# A minibinder against a Chitinophaga monooxygenase

The surface covered by this 90-residue binder was made of helices, strands and adjoining loops on an antibiotic biosynthesis monooxygenase from Chitinophaga, or possibly one domain of it. Hydrophobic side chains lay there among polar and charged ones, and the binder met them mainly with its first helix.

Target sequence: MNVEKFVIAKLYIRPEATTEFRSALDTLAALTRKEPGCIAYTWYPEPGEAGAFTLIEHYRDQAGLKYHFAQPYLVDFVKKMEGWKTKDLKVYFLSASPDALQEDK

Starting binder: NVEIDIDFSKFSDEFVNFLYYLKLQMLGAFKKGKKPAKDAKKGFKQYIKEFEKNGQKDEAKVLKEIYKYIPKAKTVKEVEEIFEEALKNQ

Predicted starting complex, target first:
Amino acid sequence: MNVEKFVIAKLYIRPEATTEFRSALDTLAALTRKEPGCIAYTWYPEPGEAGAFTLIEHYRDQAGLKYHFAQPYLVDFVKKMEGWKTKDLKVYFLSASPDALQEDK
Amino acid sequence: NVEIDIDFSKFSDEFVNFLYYLKLQMLGAFKKGKKPAKDAKKGFKQYIKEFEKNGQKDEAKVLKEIYKYIPKAKTVKEVEEIFEEALKNQ
Repeated sequence: MNVEKFVIAKLYIRPEATTEFRSALDTLAALTRKEPGCIAYTWYPEPGEAGAFTLIEHYRDQAGLKYHFAQPYLVDFVKKMEGWKTKDLKVYFLSASPDALQEDK
Repeated sequence: NVEIDIDFSKFSDEFVNFLYYLKLQMLGAFKKGKKPAKDAKKGFKQYIKEFEKNGQKDEAKVLKEIYKYIPKAKTVKEVEEIFEEALKNQ
């Protein structure tokens, strides 16, 4: 039984770079959604905080997430982030819980 | 030669994924023309302190084992080799 994986990333972007950032993130999201292990890859601007964005990623299992981390287009995006970010990302890794609230799924 | 032997059976997938994230961040910083040792040194030390503060001493030890080799790495390939050795069973 495969345990689904989630990533939540909070990104902090210089306001003058947000148009370039959004375009690059849309490209990354499109490529990521084509990955066999990617269930969902969605981003949102944070309400009330200019230049702040939240990315939510959903993968079928650990292998799907490992595949994503190996992609050259992700490395290229992280390189671009060095020029856009105002501070380091906050990133959270989560597994779907097998506890009582989730065990029927 | 880089020699890192980590028993990942006692670590969560979340921690393994954090290590993959660190690899990505170092590769991105190196390709931007930053010296990997300087930027990685600050980031690794901060993470080590956070894990120790939270009582996650085993995680901090893994970061310390990887960090032994990071300041010596001069190329992207050497950084890749360090993390490949650290994550060889993952």

All structures and outcomes here were computed, and none was measured. Each round made substitutions in the template, meaning the best binder so far, and compared the variant with it.

## Along the first helix

Round 1 combined V16N+L27M+K32N in helix 1. V16 and L27 had only grazed target Q62 and V75, respectively, while K32 lay against target E82. There was reason to expect weaker binding from the combination. The variant had no reliable placement on the target. Shortening K32 may have cost a useful contact, but the three effects could not be separated.

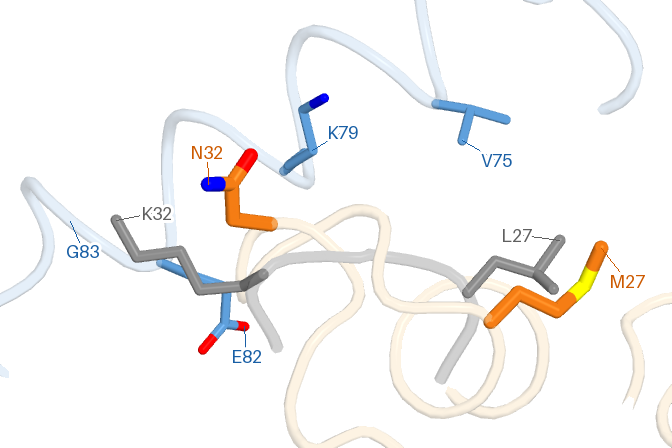
K32N and L27M overlaid on the template's pose near target V75, K79 and E82, with old side chains in gray, new ones in orange and target residues in blue. The close-ups each come from a single predicted structure, whose polar contacts are dashed; some don't hold up in repeat predictions, and the text doesn't count them.

Round 2 tested D13L. The aspartate had rested against target K5 and Q62, forming a salt bridge with K5. The binder bearing leucine was predicted to engage the target less tightly than the template did, and its position became uncertain. Leucine has a similar size but no charge, so the lost pairing with K5 was the likely cause.

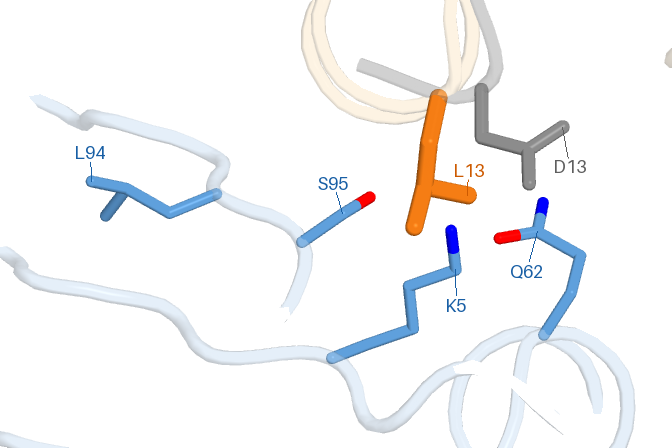
D13L overlaid on the template's pose beside target K5 and Q62.

Round 3 introduced Q25M+A29E. Q25 had brushed target V78 and L89, and A29 had brushed target E82. Carrying both substitutions, the binder was expected to bind worse than the template. No dependable complex emerged. The new glutamate may have been repelled by target E82, although it was never tested alone.

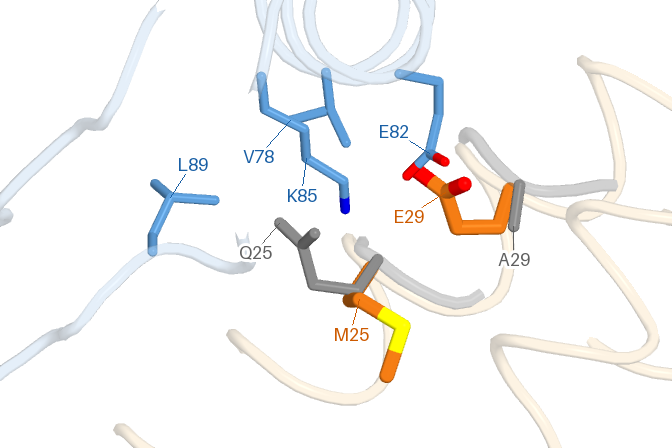
Q25M and A29E overlaid on the template's pose near target V78, E82 and L89.

Round 4 paired N17A+F51Y. N17 had hydrogen-bonded to target Q62 and lain against target L65 and F93, whereas F51, in helix 2, had no lasting target contact. The prediction was for weaker binding, with no well-defined pose. Alanine cannot supply the amide's hydrogen bond, which made N17A the more obvious suspect.

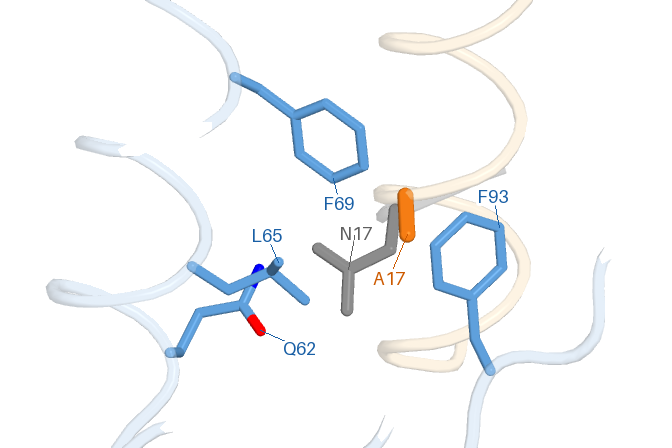
N17A overlaid on the template's pose among target Q62, L65 and F93.

Round 5 made L27M+K31S+Q90R. L27 had been at the edge of target V75, K31 had lain across target V75 and K79, and the backbone of the terminal Q90 had hydrogen-bonded to target K66. This variant was predicted to hold the target less tightly, and it could not be placed with confidence. Serine lacks lysine's reach, and arginine would have brought positive charge near target K66. Either could have contributed, as could the methionine.

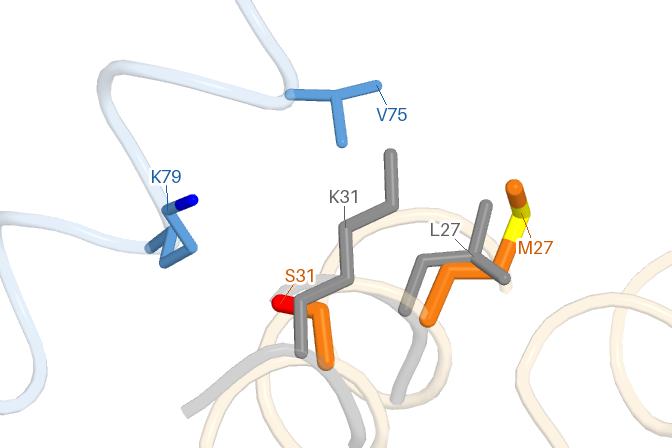
K31S and L27M overlaid on the template's pose near target V75 and K79.

## Opposite the target's phenylalanines

Round 6 tested Y20F, removing the hydroxyl from a tyrosine that rested on target K66 and F69. Carrying phenylalanine, the binder was expected to bind worse than the template, and its docking became uncertain. The ring alone therefore seemed insufficient. The hydroxyl might suit the polar surroundings of target K66, but no hydrogen bond was identified to explain its importance.

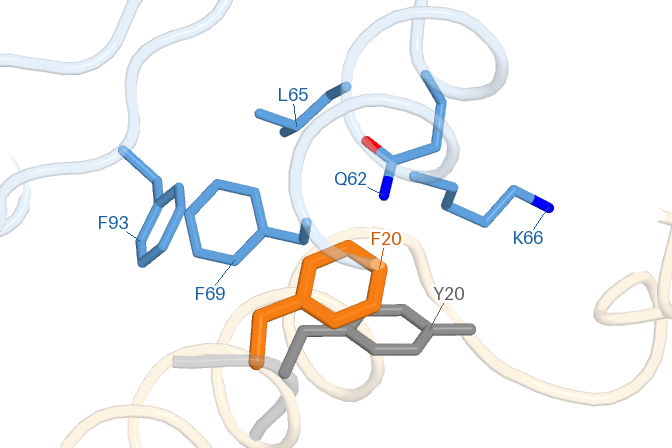
Y20F beside target K66 and F69.

Round 7 combined E14A+Y20L. E14 had touched target F93 and L94 and hydrogen-bonded to target S95, including its backbone, while Y20 covered target K66 and F69. There was reason to expect that the pair weakened binding. No trustworthy pose remained. Both the glutamate's hydrogen bonding and the tyrosine's broad face had been removed, and either loss might have been enough.

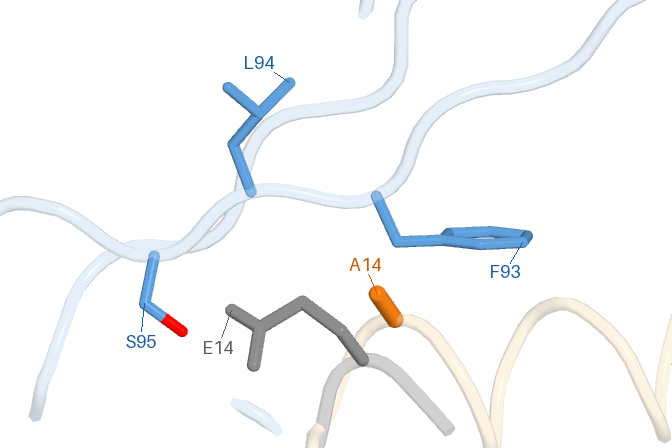
E14A overlaid on the template's pose near target F93, L94 and S95.

Round 8 made N17L+Y21F+L24R. N17 had hydrogen-bonded to target Q62, Y21 had rested on target V91 and F93, and L24 had nestled against target F69, L74 and V75. The resulting binder was predicted to engage less tightly than the template, and it had no settled position. Removing an amide and putting a charge into a hydrophobic patch were both plausible causes.

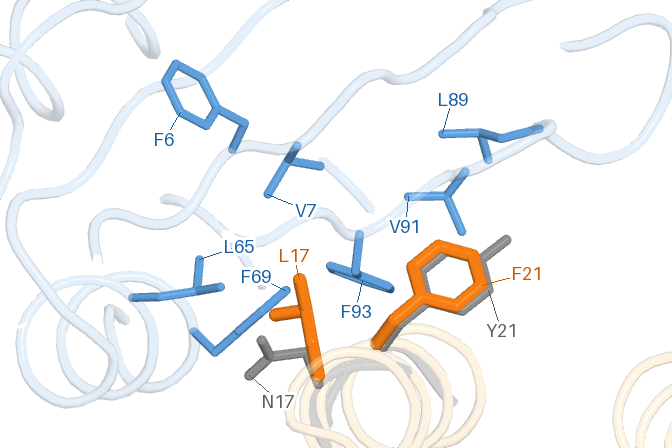
N17L and Y21F overlaid on the template's pose near target L65, F69, V91 and F93.

Round 9 introduced F8W+Y21L+Q90T. F8 sat in a loop without steady target contact, Y21 lay on target V91 and F93, and Q90 reached target K66 through its backbone. Carrying all three, the binder was predicted to bind far better, and it became the template.

L21 covered the same target residues, T90 kept the backbone hydrogen bond, and W8 made no steady contact. Binder L27 settled onto target V75, while K31 left target V75 and K79 and E14 lost its bond to the backbone of target S95. Leucine may have suited the hydrophobic strand surface better than tyrosine with its polar tip, but the gain belonged to the three substitutions together.

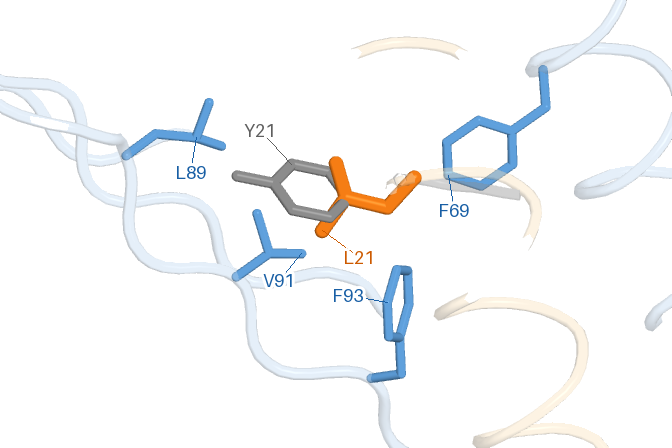
Y21L against target V91 and F93, with F69 and L89 nearby.

## The second helix and the main binding face

Round 10 paired K10N+G43K, in a loop and in helix 2, respectively. Neither original residue had a steady contact with the target. There was reason to expect stronger binding, and both were carried forward. K43 now formed a salt bridge with D88 in a target loop, while N10 made no steady contact. The added charge pair was the likeliest explanation, although G43K was not tested alone.

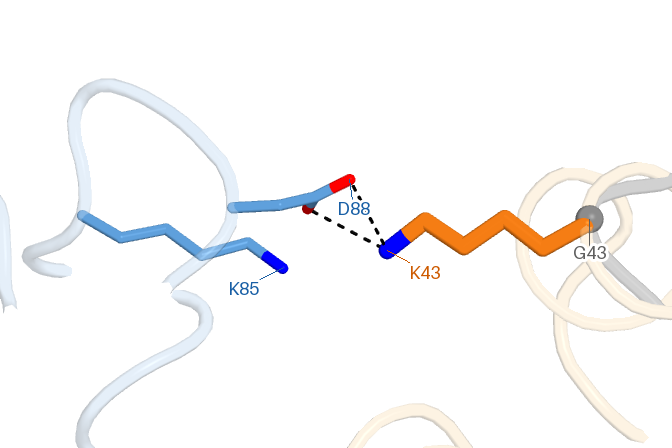
G43K near target K85 and D88.

Round 11 tested N17A by itself, at the asparagine that hydrogen-bonded to target Q62 and touched target L65 and F93. The alanine variant was predicted to engage the target far less tightly than the template, and it lacked a reliable pose. This isolated what round 4 had suggested. Asparagine probably suited the site by both filling space and satisfying a polar neighbor.

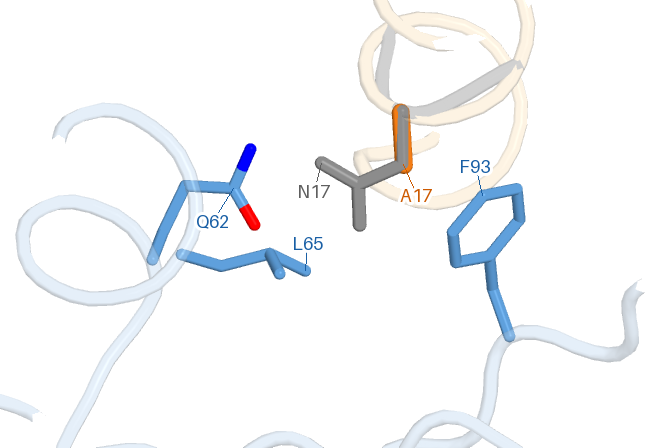
N17A overlaid on the template's pose beside target Q62, L65 and F93.

Round 12 combined E14V+L21F+L24K. E14 had touched target F93 and hydrogen-bonded to target S95. L21 by now contacted target F69 as well as V91 and F93, and L24 lay on target F69, L74 and V75. With these substitutions, the binder was expected to bind far worse, and no convincing complex formed. As in rounds 7 and 8, respectively, the loss of E14 or a charge at position 24 may have been responsible.

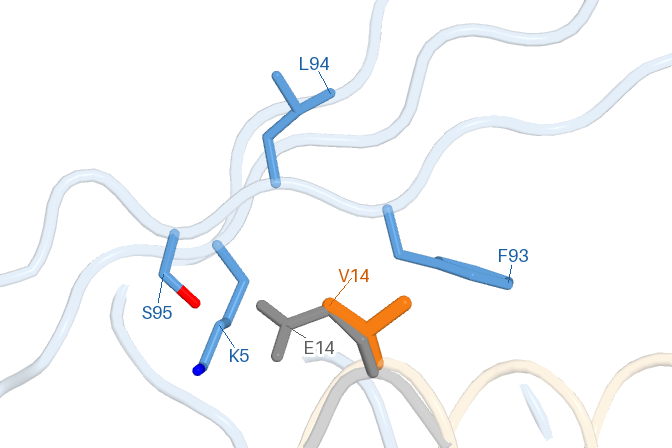
E14V overlaid on the template's pose near target F93 and S95.

Round 13 made L21G+K43F, replacing the leucine on target F69, V91 and F93 and the lysine paired with target D88. There was reason to expect much weaker binding. Neither new residue held a steady contact, and the binder shifted, bringing its Y20 against target L65. The loss probably reflected some mixture of an emptied hydrophobic site, a broken salt bridge and glycine's poor support for a helix.

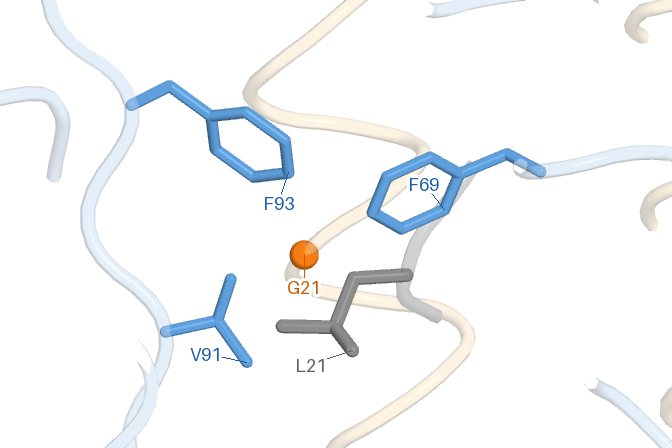
L21G opposite target F69, V91 and F93.

Round 14 tested K34P at the start of helix 2, where the lysine had no steady target contact. The binder bearing proline was predicted to engage the target more tightly, and it became the template. P34 also stayed clear of the target, but binder K31 regained target V75 and K79 and formed a salt bridge with target D76. Proline restricts the backbone and often suits the beginning of a helix, so it may have helped to position the neighboring end of helix 1.

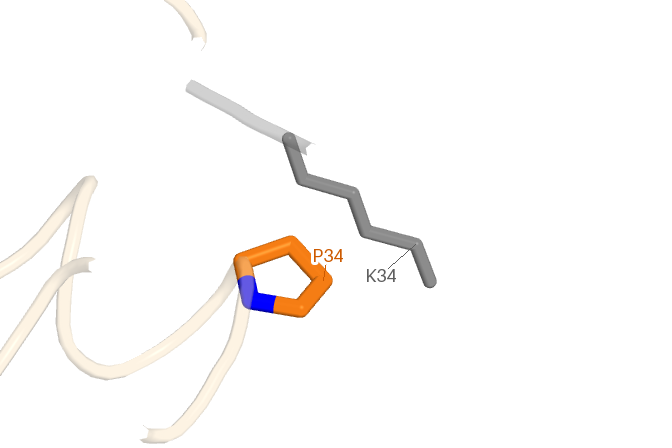
K34P with the earlier binder overlaid on the new pose, and no target residue close enough to be drawn.

## The middle and end of the first helix

Round 15 paired Y20M+Q56M. Y20 had lain against target K66 and F69, and Q56 occupied a loop without steady target contact. Carrying both methionines, the binder was expected to bind far worse than the template. Its placement was uncertain. Position 20 was the likelier source, given its direct contact with the target.

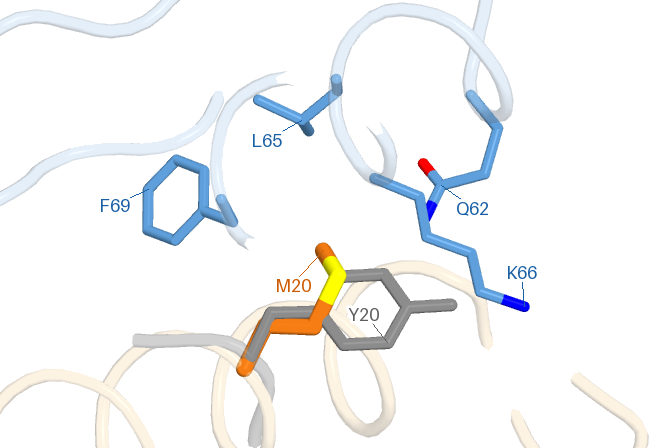
Y20M near target Q62, L65, K66 and F69, from the variant that also carried Q56M.

Round 16 tested Y20M alone at the same contact with target K66 and F69. Binding was again predicted to be much weaker. Methionine still touched both residues, but the pose shifted, and binder D13, N17 and L21 lost their packing against target K5, L65 and F69, respectively. Together with round 6, this suggested that the whole tyrosine, ring and hydroxyl, helped to seat the helix.

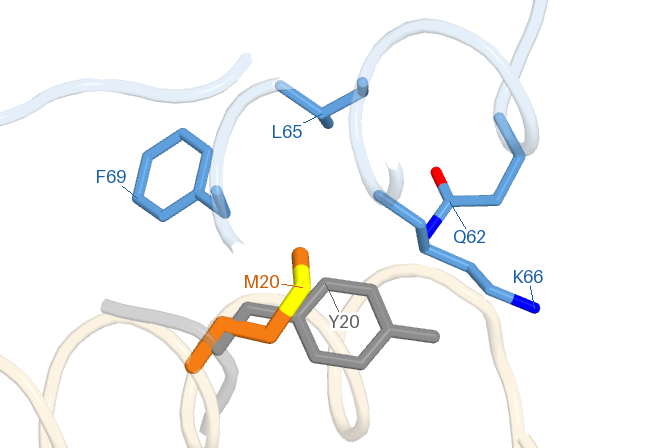
Y20M on its own against target K66 and F69.

Round 17 made K32L, replacing a lysine that lay along target K79 and E82. The leucine variant was predicted to grip the target far less tightly than the template, and no reliable pose was found. Although K32 had shown no salt bridge, its long, charged side chain probably suited the edge near target E82 better than a shorter, uncharged one. That reading also fitted K32N in round 1.

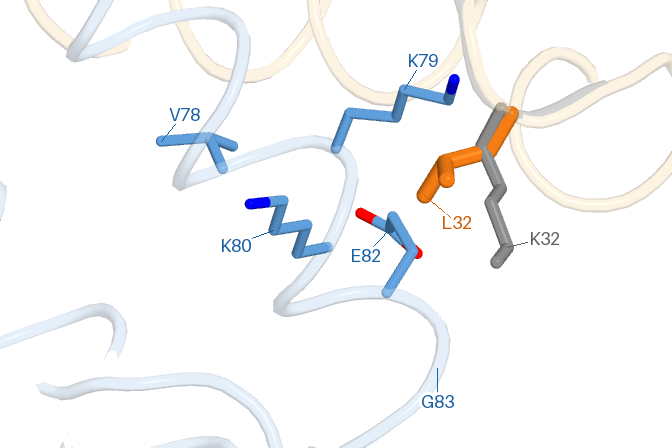
K32L overlaid on the template's pose near target K79 and E82.

Round 18 tested L21F at the contact with target F69, V91 and F93. Carrying phenylalanine, the binder was expected to bind about as well as the template, which kept its leucine. The ring preserved those contacts and also reached target L89. The site thus appeared to accept either hydrophobic side chain, which pointed toward the accompanying substitutions as the causes in rounds 8 and 12.

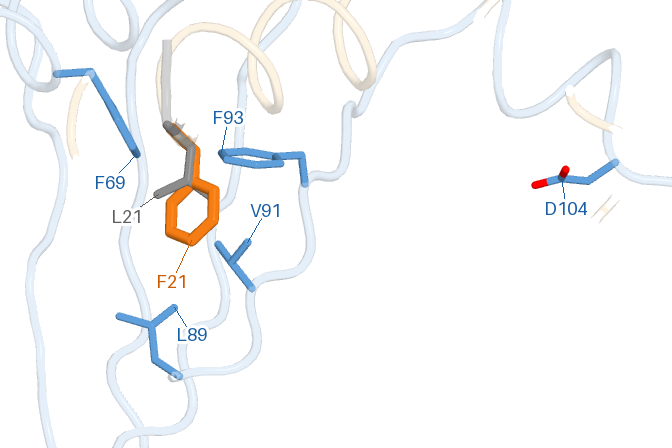
L21F among target F69, L89, V91 and F93.

Round 19 combined F18I+Y20M. F18 had only skimmed target F93, while Y20 rested on target K66 and F69. There was reason to expect far weaker binding. I18 made no steady contact, M20 touched target L65, K66 and F69, and binder V16 met target K66. However, binder D13, N17 and L21 lost the same packing as in round 16, so Y20M was probably sufficient to explain the result.

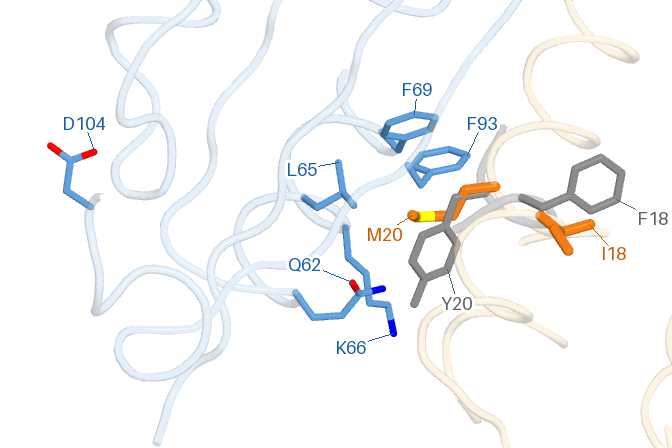
Y20M and F18I near target L65, K66, F69 and F93.

## The interface as a whole

The best design was the template from round 14, carrying F8W+K10N+Y21L+K34P+G43K+Q90T. It was predicted to bind far better than the starting binder, with a confidently modelled interface.

Final binder: NVEIDIDWSNFSDEFVNFLYLLKLQMLGAFKKGPKPAKDAKKKFKQYIKEFEKNGQKDEAKVLKEIYKYIPKAKTVKEVEEIFEEALKNT

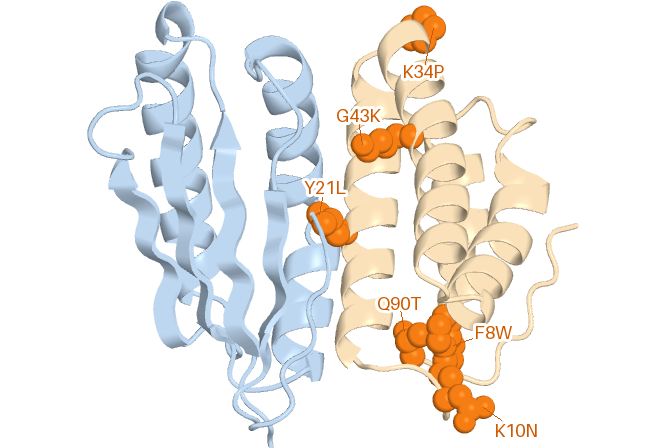
The final complex, with the target in pale blue, the binder in pale orange and side chains that differ from the start as orange spheres.

The predictions favored a helix with a hydrophobic center and polar flanks. At the center, binder position 21 accepted leucine or phenylalanine against target F69, V91 and F93, while L24 and L27 covered the patch around target V75. Position 20 called specifically for tyrosine against target K66 and F69.

On one flank, the predictions favored an acid at binder position 13 for target K5 and asparagine at 17 for target Q62, with E14 hydrogen-bonding to target S95. On the other, they favored lysines at 31 near target D76, at 32 near target E82 and at 43 opposite target D88. Proline at 34 appeared to help indirectly, binder P36 rested on target E82, and the backbone of T90 reached target K66.

The clearest changes to avoid, each predicted to weaken binding on its own, were leucine at 13 or 32, alanine at 17, and phenylalanine or methionine at 20. Removing E14, placing a positive charge at 24 and introducing glycine at 21 were also disfavored, though only in combination with other substitutions.